# Side-chain changes in a nanobody designed against a FecR domain protein

The target was a FecR N-terminal domain-containing protein from Nitrosospira briensis, with the sequence: MAGVQREDIVWKTAVEWVIREHGSSNSADLKELIAWLNQDSSHRAAYEEASRIWLLAVFVPSSTPPSNE

The starting binder was a nanobody (VHH), with the sequence: DVQLVESGGGLVQAGGSLRVSCAASGRDAVIKSMGWFRQAPGKEREFVAAITMGFGVTYYADSVKGRFTISRDSAKNTVYLQMNSLKPEDTAVYYCAAKALVRDPLTGRKVNRLYWGQGTQVTVSS

Co-folded model of the target and the binder:
């Protein structure tokens, strides 16, 4: 139970970083992100997985070209 | 306003290799991620691979894992797809896509938008 909660916190933090990095606010502080990634290998793993899921969300539902804008 | 220009398509024998590239350009645009799709005759367009421009995190469709490698040059806003061990089934038009943060001229706010290239033909002969 405790290990599951810690993994959930790391995962939620990684998702937040990805949203700040790729969201419309463009608000990620790269120095702070690099510091967090370097704290633990589990942080890097979670960030990479969250980034892969973000790439899926961006690209996979778009099997046809969107309207020109 | 973002434009994507693909290049490097062509004809190659089965088992061979080919590299396609896509350069993104646009003023007041930040390219966040880029990817490749393909569409073979009579089939739906399918996802091939994508990469984040910042840290280079990649994702691949199962059908190309181990054979294709996506990479980027973030300074040039350019993405590459190295295609090895090509099969006739890889024959398709390959389309570049980019997700970019751009300024909406109506609101002045920055928004993420998805842009598409015109495609480049890859033909793999048996």

The site was mostly helical, running from the target's Glu21 and His22, through a loop at Ser24 and Ser25, to helices bearing Leu30 to Leu37 and Arg44 to Phe59. The nanobody's CDR3 met the loop, its CDR2 lay against the helices, and its Phe37, Phe47, Ala50, Ala97 and Leu114 gathered around the target's Phe59. Numbering is sequential along each chain, not by an antibody scheme.

All structures, and all gains or losses in binding, were computed rather than measured. Each design was made from, and compared with, the best design so far.

1. Swapping valine 57 to glutamate in CDR2 was predicted to diminish binding greatly. Valine had rested against the target's Glu48 and Ser51, whereas the variant could not be placed reliably. A negative charge beside Glu48 was probably unwelcome.

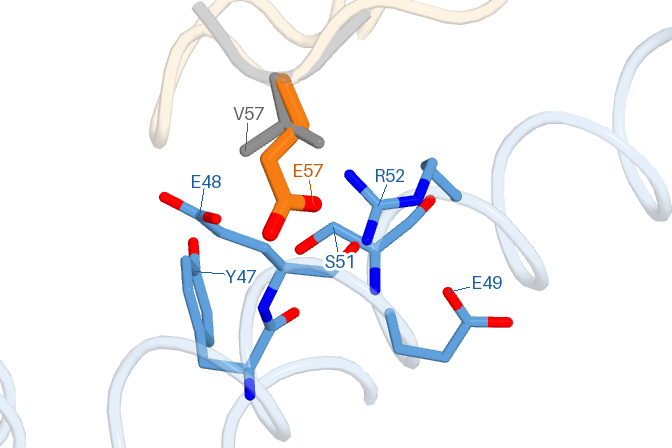
Valine 57 to glutamate, overlaid on the earlier pose near target Glu48 and Ser51, with the old side chain gray, the new orange and target residues blue. Each close-up shows one of several predicted models, with close polar atoms joined by dashes; the discussion ignores those that don't recur across predictions.

2. With valine 57 to histidine, tyrosine 59 to isoleucine and asparagine 112 to leucine, the design ranked far lower. Its position on the target became uncertain. Tyr59 had lain against the target's Arg52 and Leu56, and the Asn112 side chain had a hydrogen bond to the backbone of target His22, which leucine cannot make. No single swap could be blamed.

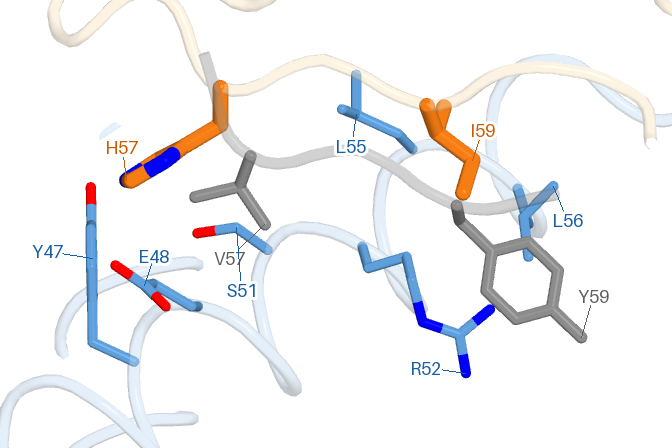
Valine 57 to histidine and tyrosine 59 to isoleucine, with target Glu48, Ser51, Arg52 and Leu56.

3. Changing valine 57 to asparagine made predicted binding much weaker. Again no dependable binding arrangement emerged. Asparagine is uncharged, so repulsion from target Glu48 could not be the whole story; the position seemed to need a nonpolar surface.

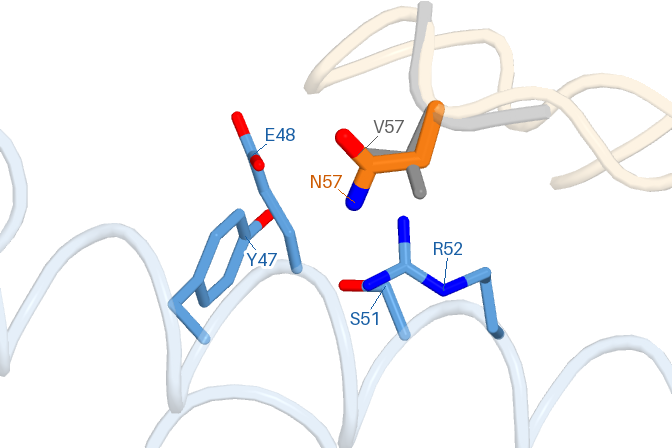
Valine 57 to asparagine, overlaid on the earlier pose near target Glu48 and Ser51.

4. Tyrosine 59 to phenylalanine, leucine 101 to proline and leucine 114 to asparagine were together predicted to be very harmful. The complex could not be modelled with confidence. Proline might have distorted CDR3 where it met the target's Ser24 and Asn26, and asparagine would be a poor partner for the ring of target Phe59, but these effects were not separated.

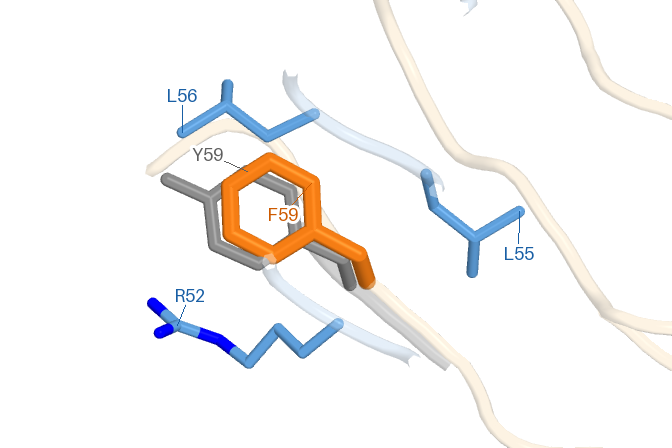
Tyrosine 59 to phenylalanine, with target Arg52, Leu55 and Leu56.

5. Serine 33 to glutamine, valine 57 to isoleucine and leucine 101 to glutamine were jointly predicted to be harmless. Ile57 kept valine's contacts, consistent with a nonpolar preference. Gln33 in CDR1 still touched the target's Phe59, reached its Trp54 and Leu55, and hydrogen-bonded to its His22. Gln101 exchanged packing for a bond to the backbone of target Ser24. The added bonds brought no net advantage, and the swaps were not kept.

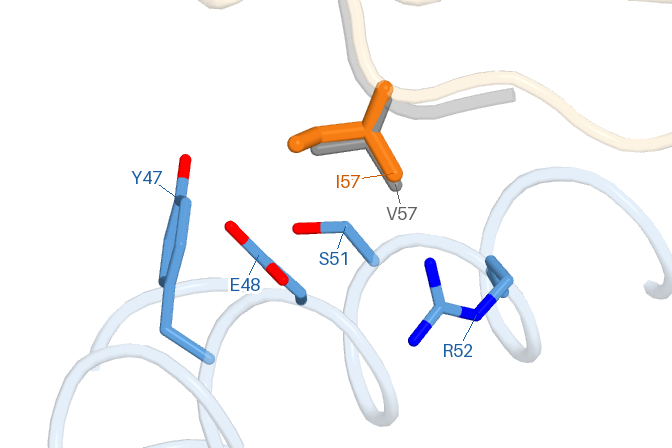
Valine 57 to isoleucine, with target Tyr47, Glu48, Ser51 and Arg52.

6. After threonine 52 to arginine, leucine 101 to aspartate and leucine 114 to isoleucine, predicted binding was far weaker. No trustworthy placement was found. Thr52 had sat against the target's His22 and Leu55, where a long, charged arginine may not fit, although either CDR3 swap could also have contributed.

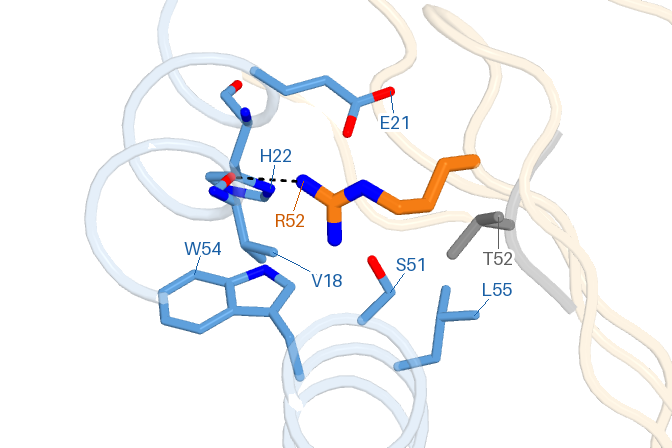
Threonine 52 to arginine, with target Glu21, His22, Trp54 and Leu55.

7. The swap of threonine 58 to valine in CDR2 ranked lower. Threonine had only grazed the target's Arg52 and Leu55, and valine grazed Arg52 alone. The binder's Phe47 also lost contact with target Val60, suggesting an indirect effect of replacing the hydroxyl with a methyl group.

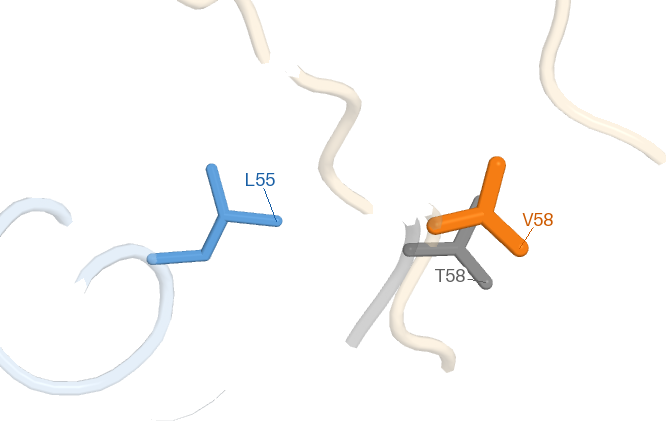
Threonine 58 to valine, with target Leu55.

8. Leucine 101 to arginine was predicted to diminish binding. Leucine had leaned on the target's Ser24 and Asn26; arginine instead touched its Gly23 and hydrogen-bonded to the backbone there. That bond apparently did not repay the cost of bringing a flexible, charged side chain to the loop.

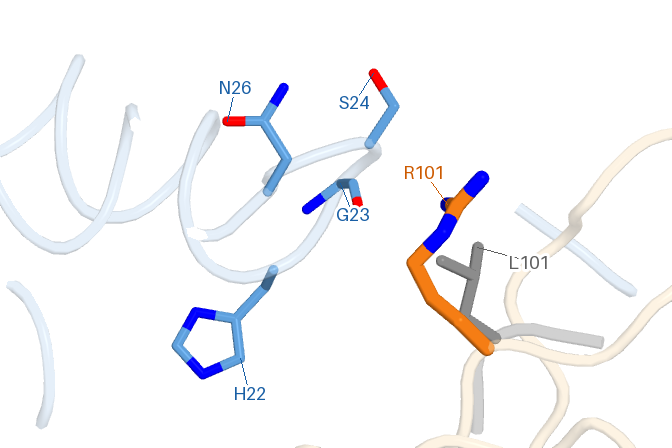
Leucine 101 to arginine, with target Gly23, Ser24 and Asn26.

9. Replacing phenylalanine 55 with isoleucine in CDR2 was predicted to boost binding. The ring had contacted the target's Leu33, Ile34 and Tyr47; isoleucine retained these and added its Leu30 and Leu37. A compact, branched side chain probably fitted this largely aliphatic patch better than a flat ring. This became the best design so far.

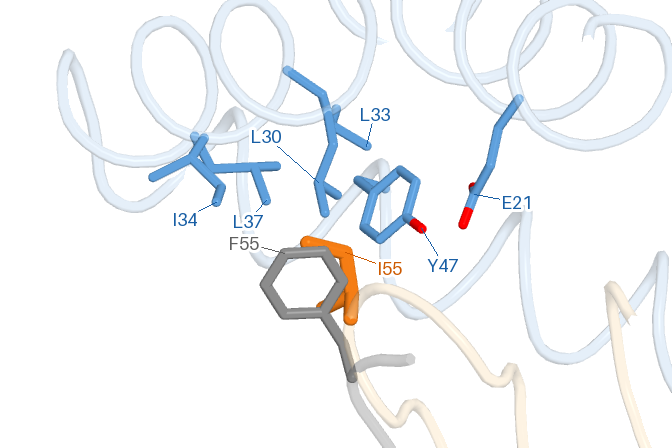
Phenylalanine 55 to isoleucine, with target Leu30, Leu33, Ile34, Leu37 and Tyr47.

10. With threonine 58 to serine, tyrosine 59 to leucine and lysine 110 to glutamate, predicted binding was stronger. Ser58 remained marginal to the interface. Leu59 kept tyrosine's contacts with the target's Arg52 and Leu56 and added its Leu55. In CDR3, Glu110 hydrogen-bonded to target Ser25, which lysine had merely brushed. Either the packing or the bond could explain the gain, and all three swaps were carried forward.

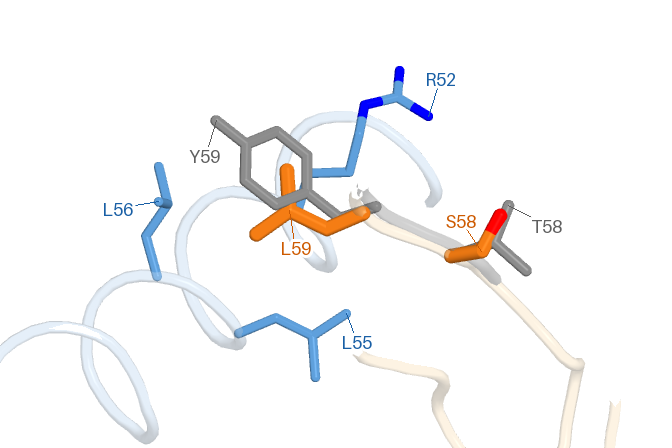
Tyrosine 59 to leucine and threonine 58 to serine, with target Arg52, Leu55 and Leu56.

11. Lysine 32 to tryptophan in CDR1 was predicted to be harmful. Lysine had hydrogen-bonded to the backbone of the target's Glu21 and Ser24. Tryptophan lay against those residues and bonded to the backbone of target His22 instead, while the binder's Glu110 lost its bond to target Ser25. The bulky ring seemed to upset the polar network around the loop.

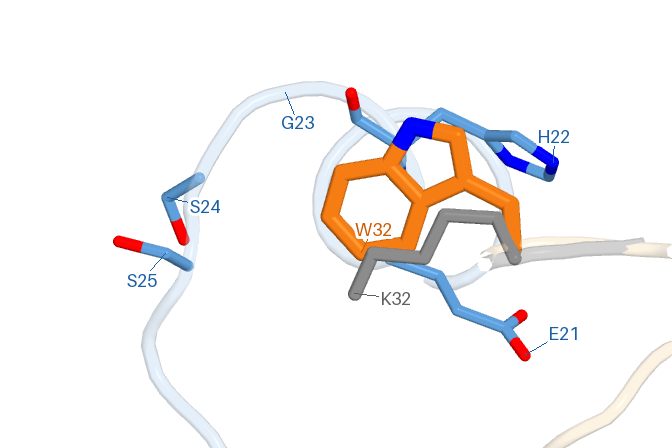
Lysine 32 to tryptophan, with target Glu21, His22, Ser24 and Ser25.

12. Glycine 54 to serine in CDR2 left predicted binding about the same. Glycine had scarcely touched target Leu30. Serine gained a hydrogen bond to target Glu21, but the binder's Ile55 lost contact with target Ile34, perhaps cancelling the benefit. Glycine was retained.

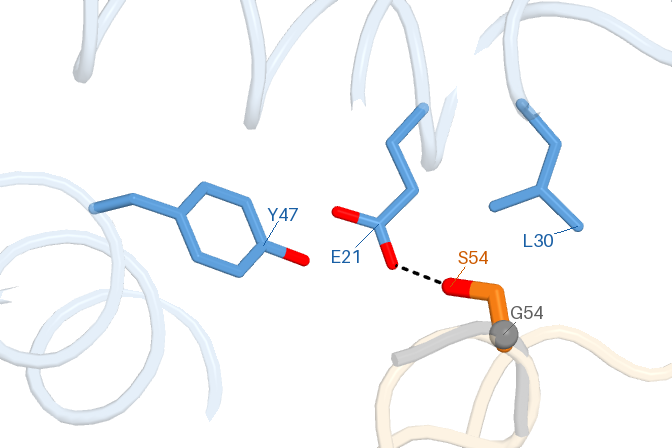
Glycine 54 to serine, with target Glu21, Leu30 and Tyr47.

13. Serine 58 to aspartate ranked about level with the best design so far. Where serine had made only glancing contact, aspartate hydrogen-bonded through its backbone to target Arg52, which the binder's Val57 now also touched. The bond did not use the new charge, which may explain the small effect. Serine stayed.

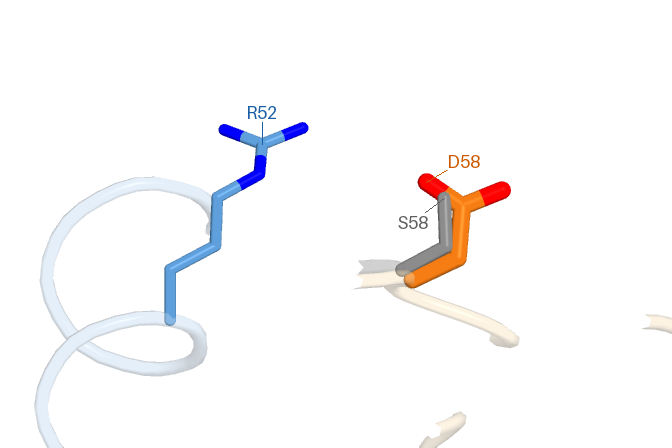
Serine 58 to aspartate, with target Arg52.

14. The design combining isoleucine 51 to phenylalanine, glutamate 110 to phenylalanine and asparagine 112 to aspartate ranked lower. Binder position 51 still hardly reached target Leu55. Phe110 touched target Ser25 without bonding to it, and Asp112, lacking asparagine's hydrogen-bond donor, lost its hold on the backbone of target His22. These lost bonds plausibly outweighed a new contact between the binder's Thr52 and that histidine, though no swap was isolated.

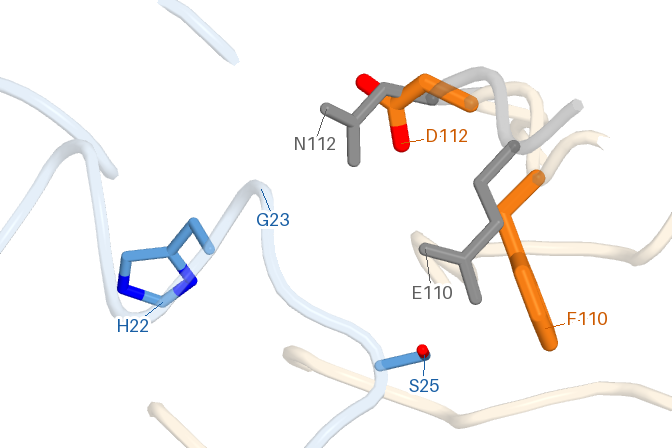
Glutamate 110 to phenylalanine and asparagine 112 to aspartate, with target His22, Gly23 and Ser25.

15. Predicted binding was weaker with valine 57 to serine. Packing against the target's Tyr47, Glu48 and Ser51 gave way to a hydrogen bond with Glu48. The binder's Ala50 lost contact with target Leu55, while its Thr52 gained one with target His22. Even a polar side chain that found a partner appeared unable to replace valine's nonpolar surface.

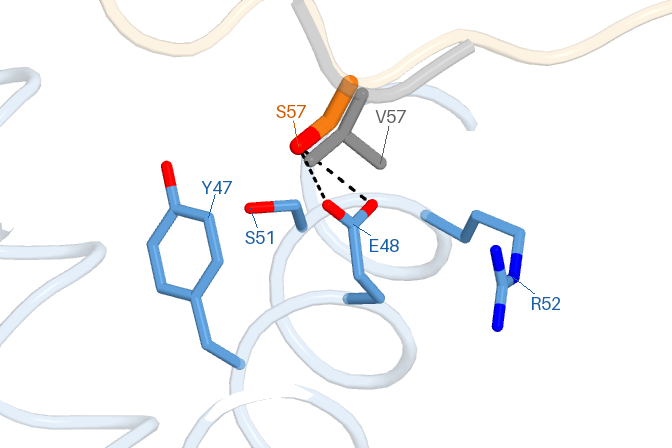
Valine 57 to serine, with target Tyr47, Glu48 and Ser51.

16. Lysine 99 to glutamate in CDR3 was predicted to be helpful. Lysine had touched only target Val58. Glutamate preserved that contact and both packed against and hydrogen-bonded to the target's His22 and Trp54. Their ring NH groups can donate to a carboxylate, which likely made it the better partner. The swap was kept.

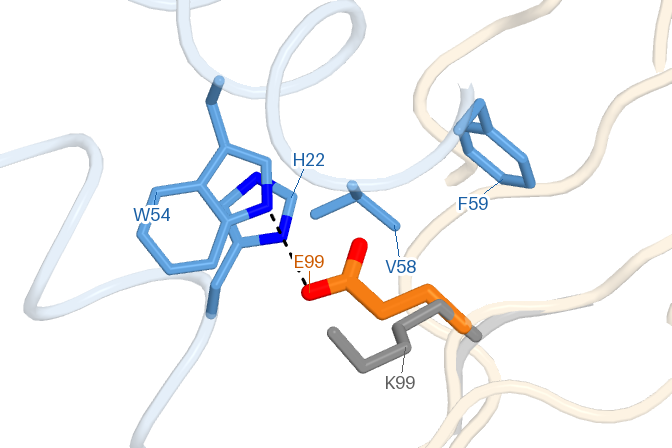
Lysine 99 to glutamate, with target His22, Trp54, Val58 and Phe59.

Design 16, carrying Ile55, Ser58, Leu59, Glu99 and Glu110, was the best overall. It ranked far higher than the starting nanobody, and its interface was predicted with confidence.

Its sequence was: DVQLVESGGGLVQAGGSLRVSCAASGRDAVIKSMGWFRQAPGKEREFVAAITMGIGVSLYADSVKGRFTISRDSAKNTVYLQMNSLKPEDTAVYYCAAEALVRDPLTGREVNRLYWGQGTQVTVSS

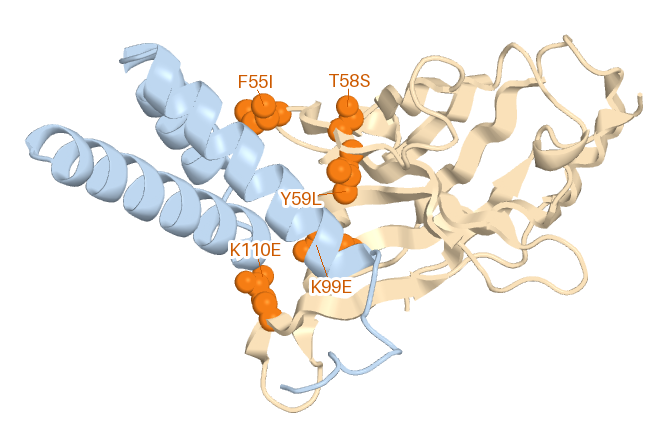
The whole final complex, with the target pale blue, the binder pale orange and side chains differing from the start as orange spheres.

Against this target, the predictions favored nonpolar side chains along the helices: isoleucine at binder position 55 for the patch around target Leu33 and Ile34, valine or possibly isoleucine at 57, and leucine at 59, which was tested only alongside other swaps. The best design also kept its hydrophobic cluster around target Phe59. On the polar side, the predictions favored glutamate at binder position 99 for the target's His22 and Trp54, with Lys32 and Asn112 donating hydrogen bonds to the target backbone and, less certainly, Glu110 pairing with target Ser25. They disfavored polar or charged residues at binder position 57, tryptophan at 32, valine at 58 and arginine at 101, and gave little reward for hydrogen bonds gained at the expense of existing packing.